Engineer: Which sequences do we begin with?

Analyst: The target is 6-pyruvoyl tetrahydrobiopterin synthase, an enzyme of tetrahydrobiopterin biosynthesis: MSLPIVYITRKESFSACHRLHSKTLSDAENQEIFGKCNHINGHGHNYTVEVVLKGPVDPVTGMVMNLVVLKQHMKECIMDVMDHKNIDLDVPYFKDKVSTAENIAIFIWKQLEEKLSKGLLYEIKLHETDKNIVSYKGE
The binder is a nanobody, numbered sequentially along the chain shown: EVQLVESGGGLVQAGGSLRLSCVASGIDISNDAMAWYRQPPGNERDWVATILGEETYYADSVKGRFTVSRDNAKNTLYLQMNSLEPEDTATYYCWDIDNGIWGQGTLVTVSS

The predicted pose of the binder on its target:
Amino acid sequence: MSLPIVYITRKESFSACHRLHSKTLSDAENQEIFGKCNHINGHGHNYTVEVVLKGPVDPVTGMVMNLVVLKQHMKECIMDVMDHKNIDLDVPYFKDKVSTAENIAIFIWKQLEEKLSKGLLYEIKLHETDKNIVSYKGE
Amino acid sequence: EVQLVESGGGLVQAGGSLRLSCVASGIDISNDAMAWYRQPPGNERDWVATILGEETYYADSVKGRFTVSRDNAKNTLYLQMNSLEPEDTATYYCWDIDNGIWGQGTLVTVSS
């Protein structure tokens, strides 16, 4: 007899600024590829991050995981690290990586992976805008 | 690094006993809801037992034969398995429900 497998999602929002700039490209190439997003003074987004977990529902607790604890992990790994921050200047991971939504989602995954077991963390979905959404499943 | 590491599995004859251990590192499991699950070959994971505070709970198939306990001084969860049957053959996993951490599993094979 198998336990039901459930997907649970917790969402948080944070504000951060960044500049899309690659240290491996010339200034001209950066301007051509990133356009307005390459301005030296940066620009900001109000991000929404969705953390999706997948696992069995324990018959005693009724939980996949304790969502109060997940909230604390998200605070430590996401909010405290990036909220009201300059992603390129304040987050060491982005010193040598372009702070695209793709790379931010990967970074968030790596942060949470240190707190959660492989197989429980299913997906990071990062909304850079209402229309620009990135999904990363640890692949 | 947060880990749960199971040990104590092996090959045992029907009617025998084994004690599984799950040692936690990087977290303190003393006050966590903890569970044992098992995955029989070719099947999905099944619930075995849960410990919450001092209360213990068991699947009907193992009740009276298996006992879950913990030693908070050693940060370790145990599963004592008595009167083992071939149907108990599985990989056994330790699970910290509160922190969302699975162990890697330890294989128990019960021969007839």

Engineer: Where on the target are we looking, and how far can I trust the answers?

Analyst: The site joins the target's first residues, Met1 to Leu3, to a strand and loop from Lys54 to Asn66, a helix face with Val69 and His73, and a stretch from Glu114 to Leu120. It is mostly greasy, with scattered polar and charged groups. All structures and outcomes here are computed by a structure prediction model; no assay has measured binding. The starting nanobody has no reliably predicted placement on the target, so its contacts can't be read.

Engineer: The first step changes two neighbours in CDR3, Ile97→Asn/Asp98→Asn. Will the target be bound less tightly?

Analyst: Yes, less tightly, by prediction. Neither version is placed reliably, so no contact explains the drop. The step swaps a greasy side chain for a polar one and removes a negative charge; either loss may matter, and the pair can't be separated. The parent stays as it was.

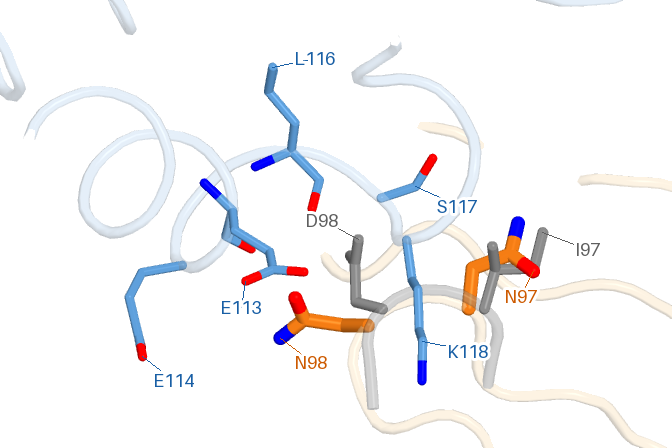
Ile97→Asn/Asp98→Asn, with the old side chains gray, the new ones orange and the target's Glu113, Glu114, Leu116, Ser117 and Lys118 blue. Here and below, any dashes link polar atoms that lie close in one sampled model; the text follows the consensus of the predictions, so the two can differ.

Engineer: Now Asp98→Arg alone. Is your best estimate that it strengthens, weakens or preserves binding?

Analyst: It weakens binding, by this estimate. Again there is no dependable pose before or after. Arginine is larger and reverses the charge, so position 98 may not suit a bulky positive group. Asp98 stays in the parent.

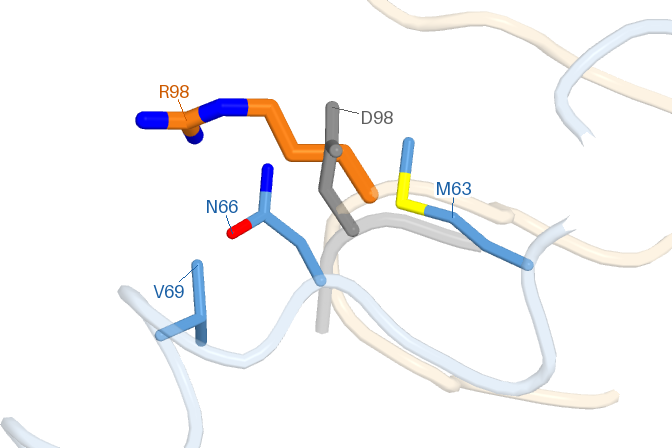
Asp98→Arg in close-up, with the target's Met63, Asn66 and Val69.

Engineer: We have to decide which designs to keep. Should the Gly100→Thr/Ile101→Gln variant, further along CDR3, bind worse than the parent?

Analyst: Yes, it is predicted to bind worse. Threonine adds a side chain where glycine has none, and glutamine replaces a greasy residue with a polar one. Either could plausibly hurt, but without a trustworthy pose the contacts can't say which. Both substitutions are dropped.

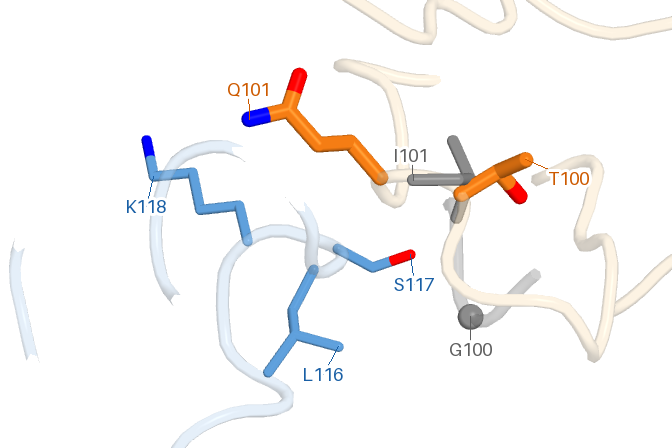
Gly100→Thr/Ile101→Gln, with the old binder laid onto the new pose beside the target's Leu116, Ser117 and Lys118.

Engineer: What happens to binding when the binder carries only Gly100→Ala?

Analyst: Binding probably deteriorates. This is a single substitution, so the predicted loss belongs to position 100 itself. Alanine adds just one methyl group, which suggests that even a small side chain is unwelcome there. The pose remains unsettled, so that is an inference from size, not from an observed clash. Gly100 stays.

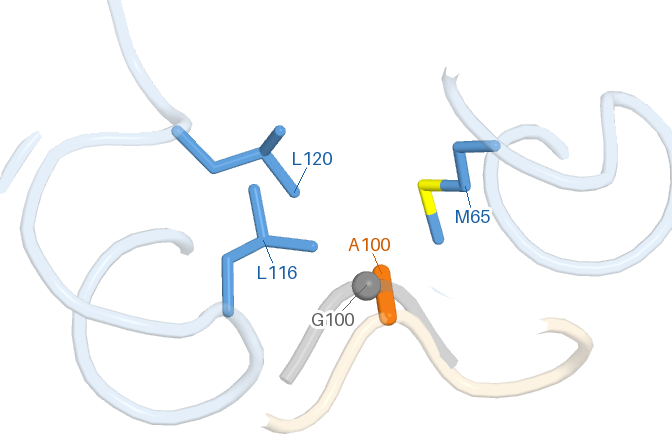
Gly100→Ala in close-up, with the target's Met65, Leu116 and Leu120.

Engineer: Moving to CDR1, does Ala33→Tyr strengthen how the binder holds onto the target?

Analyst: Yes, the prediction is stronger binding. The binder now has a readable pose, in which Tyr33 rests against the target's Thr61 and Met63. A large aromatic ring offers more surface to that patch than alanine's methyl, which may explain the gain. Tyr33 joins the parent.

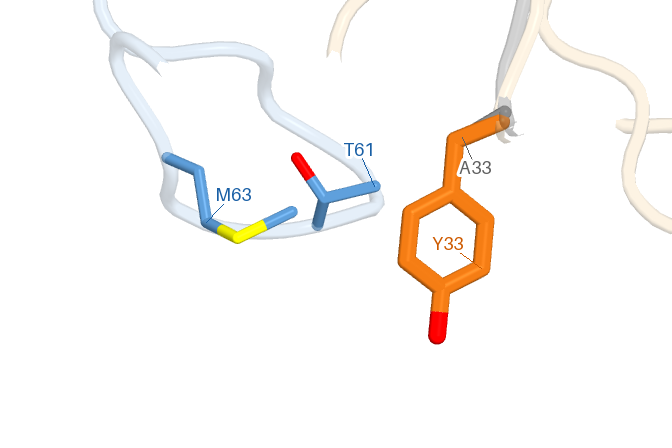
Ala33→Tyr in close-up, with the target's Thr61 and Met63.

Engineer: Next, Glu54→Ser/Trp95→Ile, one in CDR2 and one in CDR3: good idea or bad idea for binding?

Analyst: Good idea; predicted affinity rises. Residue 54 has no lasting contact with the target before or after. Trp95 lies against the target's Pro56, and Ile95 gives that contact up. Meanwhile the binder's Tyr37 settles against Pro56 and Asp58, and Arg45 gains a backbone-to-backbone hydrogen bond with Leu3. Perhaps the smaller isoleucine makes room for Tyr37, but the two substitutions came together, so neither earns sole credit. Both are carried forward.

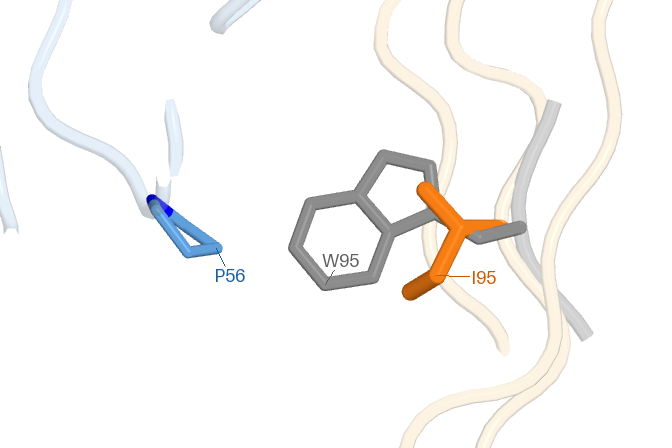
Trp95→Ile in close-up, with the target's Pro56.

Engineer: With Ser54 and Ile95 in the parent, will the target be bound less tightly after Tyr57→Asn/Gly100→Ser?

Analyst: Yes, much less tightly, by prediction. In the parent, Tyr57 in CDR2 lies against the target's Val60, while Gly100 makes a backbone-to-backbone hydrogen bond with Ser117. The variant has no reliable pose. Asparagine offers Val60 less greasy surface and serine puts a side chain at position 100, so both may contribute. The parent is unchanged.

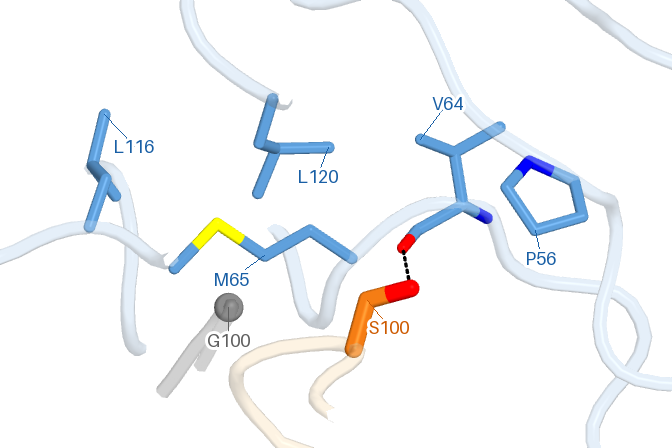
Gly100→Ser in close-up, with the target's Pro56, Val64, Met65, Leu116 and Leu120.

Engineer: Gly53→Lys puts a long, positive side chain in CDR2. Does it strengthen, weaken or preserve binding, as best you can estimate?

Analyst: It strengthens binding, by this estimate. Yet neither Gly53 nor Lys53 holds a lasting contact with the target. Elsewhere, Thr50 now lies against Asp58, while Tyr33 loses Met63 and Tyr37 loses its packing on Asp58. That mixed exchange doesn't explain the improvement. Lys53 is carried forward all the same.

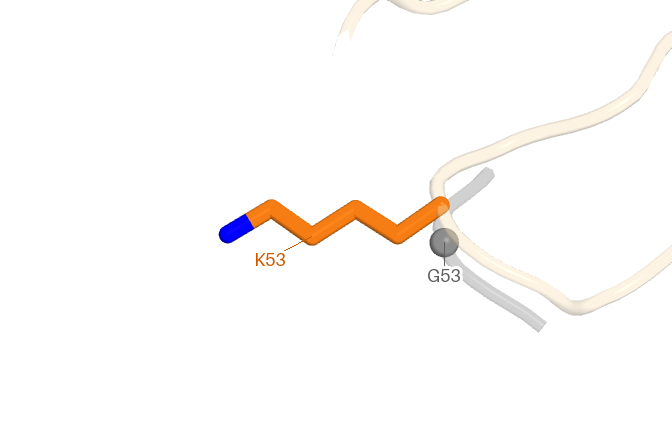
Gly53→Lys in close-up, with no target residue close enough to be drawn.

Engineer: Back in CDR3, should the Ile97→Phe/Asn99→Gln variant bind the target worse than the parent?

Analyst: Yes, far worse, by prediction. Ile97 sits against the target's Asp58 and Met63 and makes a backbone-to-backbone hydrogen bond with Asn66. Asn99 only grazes Met65, Val69, His73, Lys115 and Leu116. Both replacements are bigger, and the dependable pose disappears. Phenylalanine may be too bulky for the isoleucine's place, though the pair leaves that open. Neither is kept.

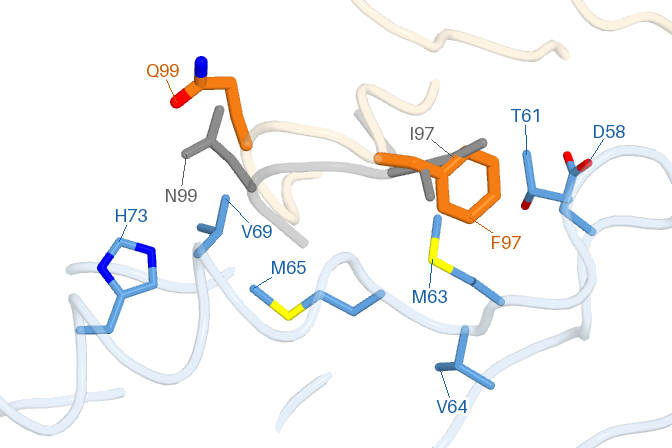
Ile97→Phe/Asn99→Gln, with the target's Asp58, Thr61, Met63, Val64, Met65, Val69 and His73.

Engineer: What happens to binding with Asn99→Ala/Gly100→Asp?

Analyst: It probably deteriorates badly. Asn99 has only that loose brush with the target to lose, whereas Gly100 has its backbone hydrogen bond with Ser117. The variant has no trustworthy pose. Aspartate brings both bulk and charge to position 100, a likely source of trouble, but alanine at 99 can't be cleared. The parent keeps Asn99 and Gly100.

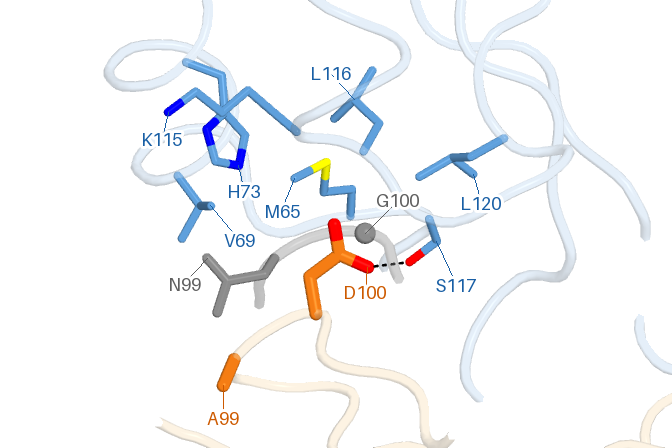
Asn99→Ala/Gly100→Asp, with the target's Met65, Val69, His73, Lys115, Leu116, Ser117 and Leu120.

Engineer: Does the triple substitution Leu52→Ile/Gly100→Glu/Ile101→Pro strengthen the binder's hold?

Analyst: No, binding is predicted to get far weaker. In the parent, Leu52 lightly touches the target's Val60 and Thr61, Gly100 bonds through its backbone to Ser117, and Ile101 lies against Leu116. No reliable pose survives. Leucine to isoleucine is a mild change; a charged side chain at 100 and a rigid proline at 101 look more disruptive, but that is inference. All three are dropped.

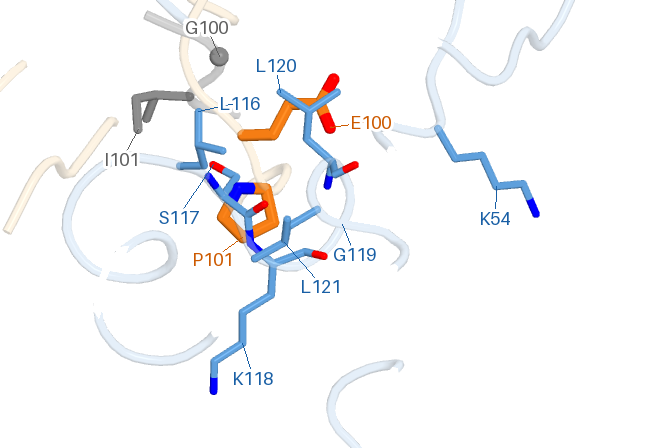
Leu52→Ile/Gly100→Glu/Ile101→Pro, shown at positions 100 and 101 with the variant laid onto the earlier pose, near the target's Lys54, Leu116, Ser117, Lys118, Gly119, Leu120 and Leu121.

Engineer: Asp28→Thr/Asn99→Lys: good or bad for binding?

Analyst: Neither, really; predicted binding holds steady. Residue 28, in CDR1, has no lasting contact with the target in either form. Lys99 keeps the same light touches as Asn99, on Met65, Val69, His73, Lys115 and Leu116. With so little contact at stake, a level result is unsurprising. The parent stays with Asp28 and Asn99.

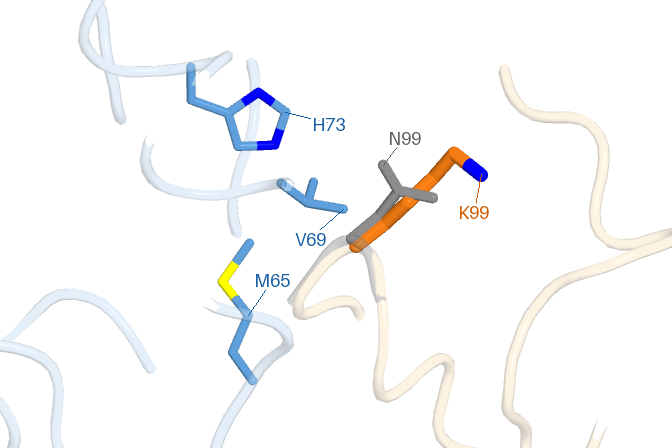
Asn99→Lys in close-up, with the target's Met65, Val69 and His73.

Engineer: Will the target be bound less tightly after Thr50→Arg/Tyr57→Arg/Asn99→Asp?

Analyst: Yes, much less tightly, by prediction. Thr50 hydrogen-bonds to the target's Asp58 and lies against Asp58 and Val60; Tyr57 also covers Val60. Two arginines put bulk and charge beside that greasy valine, a plausible reason for losing the reliable pose. The share due to Asp99 can't be isolated. The parent is unchanged.

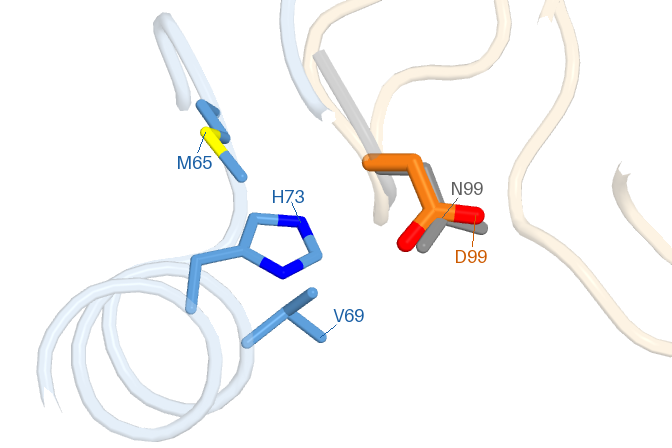
Asn99→Asp, with the variant laid onto the earlier pose near the target's Met65, Val69 and His73.

Engineer: And Ile95→Trp/Asp98→Asn, which restores the original tryptophan? Stronger, weaker or the same?

Analyst: Much weaker, by this estimate. Ile95 has no lasting contact to lose, but Asp98 hydrogen-bonds to the target's Asn66 and lies against it. Asparagine stays polar but loses the negative charge, while tryptophan restores bulk at 95. Either could contribute to the loss of a dependable pose. Ile95 and Asp98 remain.

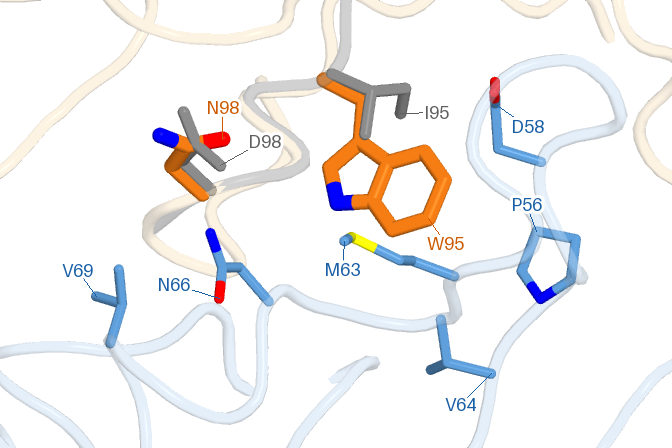
Ile95→Trp/Asp98→Asn, with the target's Pro56, Asp58, Met63, Val64, Asn66 and Val69.

Engineer: Asp28→Thr/Tyr33→Ala/Asn99→Lys repeats an earlier pair and returns position 33 to alanine. Should this variant bind worse than the parent?

Analyst: No, it is predicted to bind better. Thr28 still has no lasting contact, and Lys99 still only grazes its neighbours. Tyr33 lay against the target's Thr61; Ala33 just touches it. Asp98 gains a backbone-to-backbone hydrogen bond with Asn66, but Ile97 loses its own, and Trp102 loses Gly119. Since the other two substitutions together leave binding level, Tyr33→Ala seems to bring the gain in this setting, though the contacts don't show why. All three are carried forward.

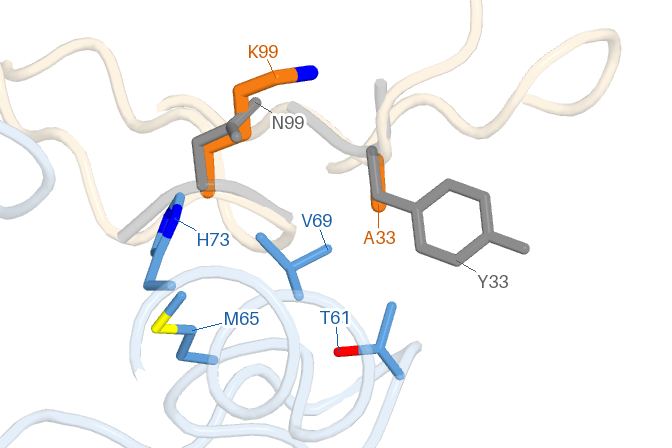
Tyr33→Ala/Asn99→Lys, with the target's Thr61, Met65, Val69 and His73.

Engineer: Which design stands as the best overall?

Analyst: This latest one, predicted to be far better than the start, with moderate confidence in its interface. It differs from the start by Thr28, Lys53, Ser54, Ile95 and Lys99: EVQLVESGGGLVQAGGSLRLSCVASGITISNDAMAWYRQPPGNERDWVATILKSETYYADSVKGRFTVSRDNAKNTLYLQMNSLEPEDTATYYCIDIDKGIWGQGTLVTVSS

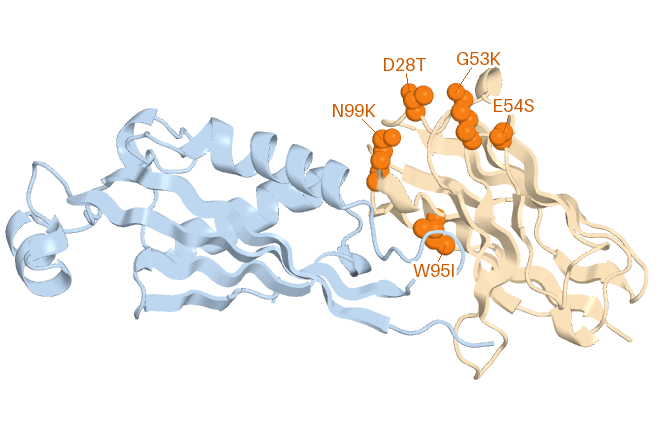
The whole final complex, with the target pale blue, the binder pale orange and the side chains that differ from the start as orange spheres.

Engineer: So what does this target want from a binder?

Analyst: The predictions favor a broad grip shared by framework and loops. In the framework, Tyr37 and Trp47 cover the target's Leu3, with Tyr37 also meeting Pro56 and Asp58, and Trp47 meeting Pro59 and Val60. Glu44 and Asp46 hydrogen-bond to Ser2, and Arg45 bonds through its backbone to Leu3. Trp102 covers Gly55, Pro56 and Ser117. None of these was varied, so their value is read from contacts alone.

Engineer: And the loops?

Analyst: Around Val60, favor a small polar Thr50 that also reaches Asp58, a greasy Leu52 and an aromatic Tyr57. In CDR3, favor greasy Ile97 against Met63, acidic Asp98 for Asn66, and greasy Ile101 against Leu116. Arginine at 98 is disfavored on its own; the other warnings at these positions come from combined substitutions.

Engineer: What else should I avoid?

Analyst: Any side chain at position 100. Alanine alone weakens predicted binding, and every larger residue tried there belongs to a losing combination. Tryptophan at 95 also looks unfavorable, though it was never tested alone. Lys53 helps without touching the target, and Lys99 is tolerated. Position 33 depends on context: tyrosine helps the starting design, while alanine suits the later one. It is worth retesting such a choice whenever its surroundings change.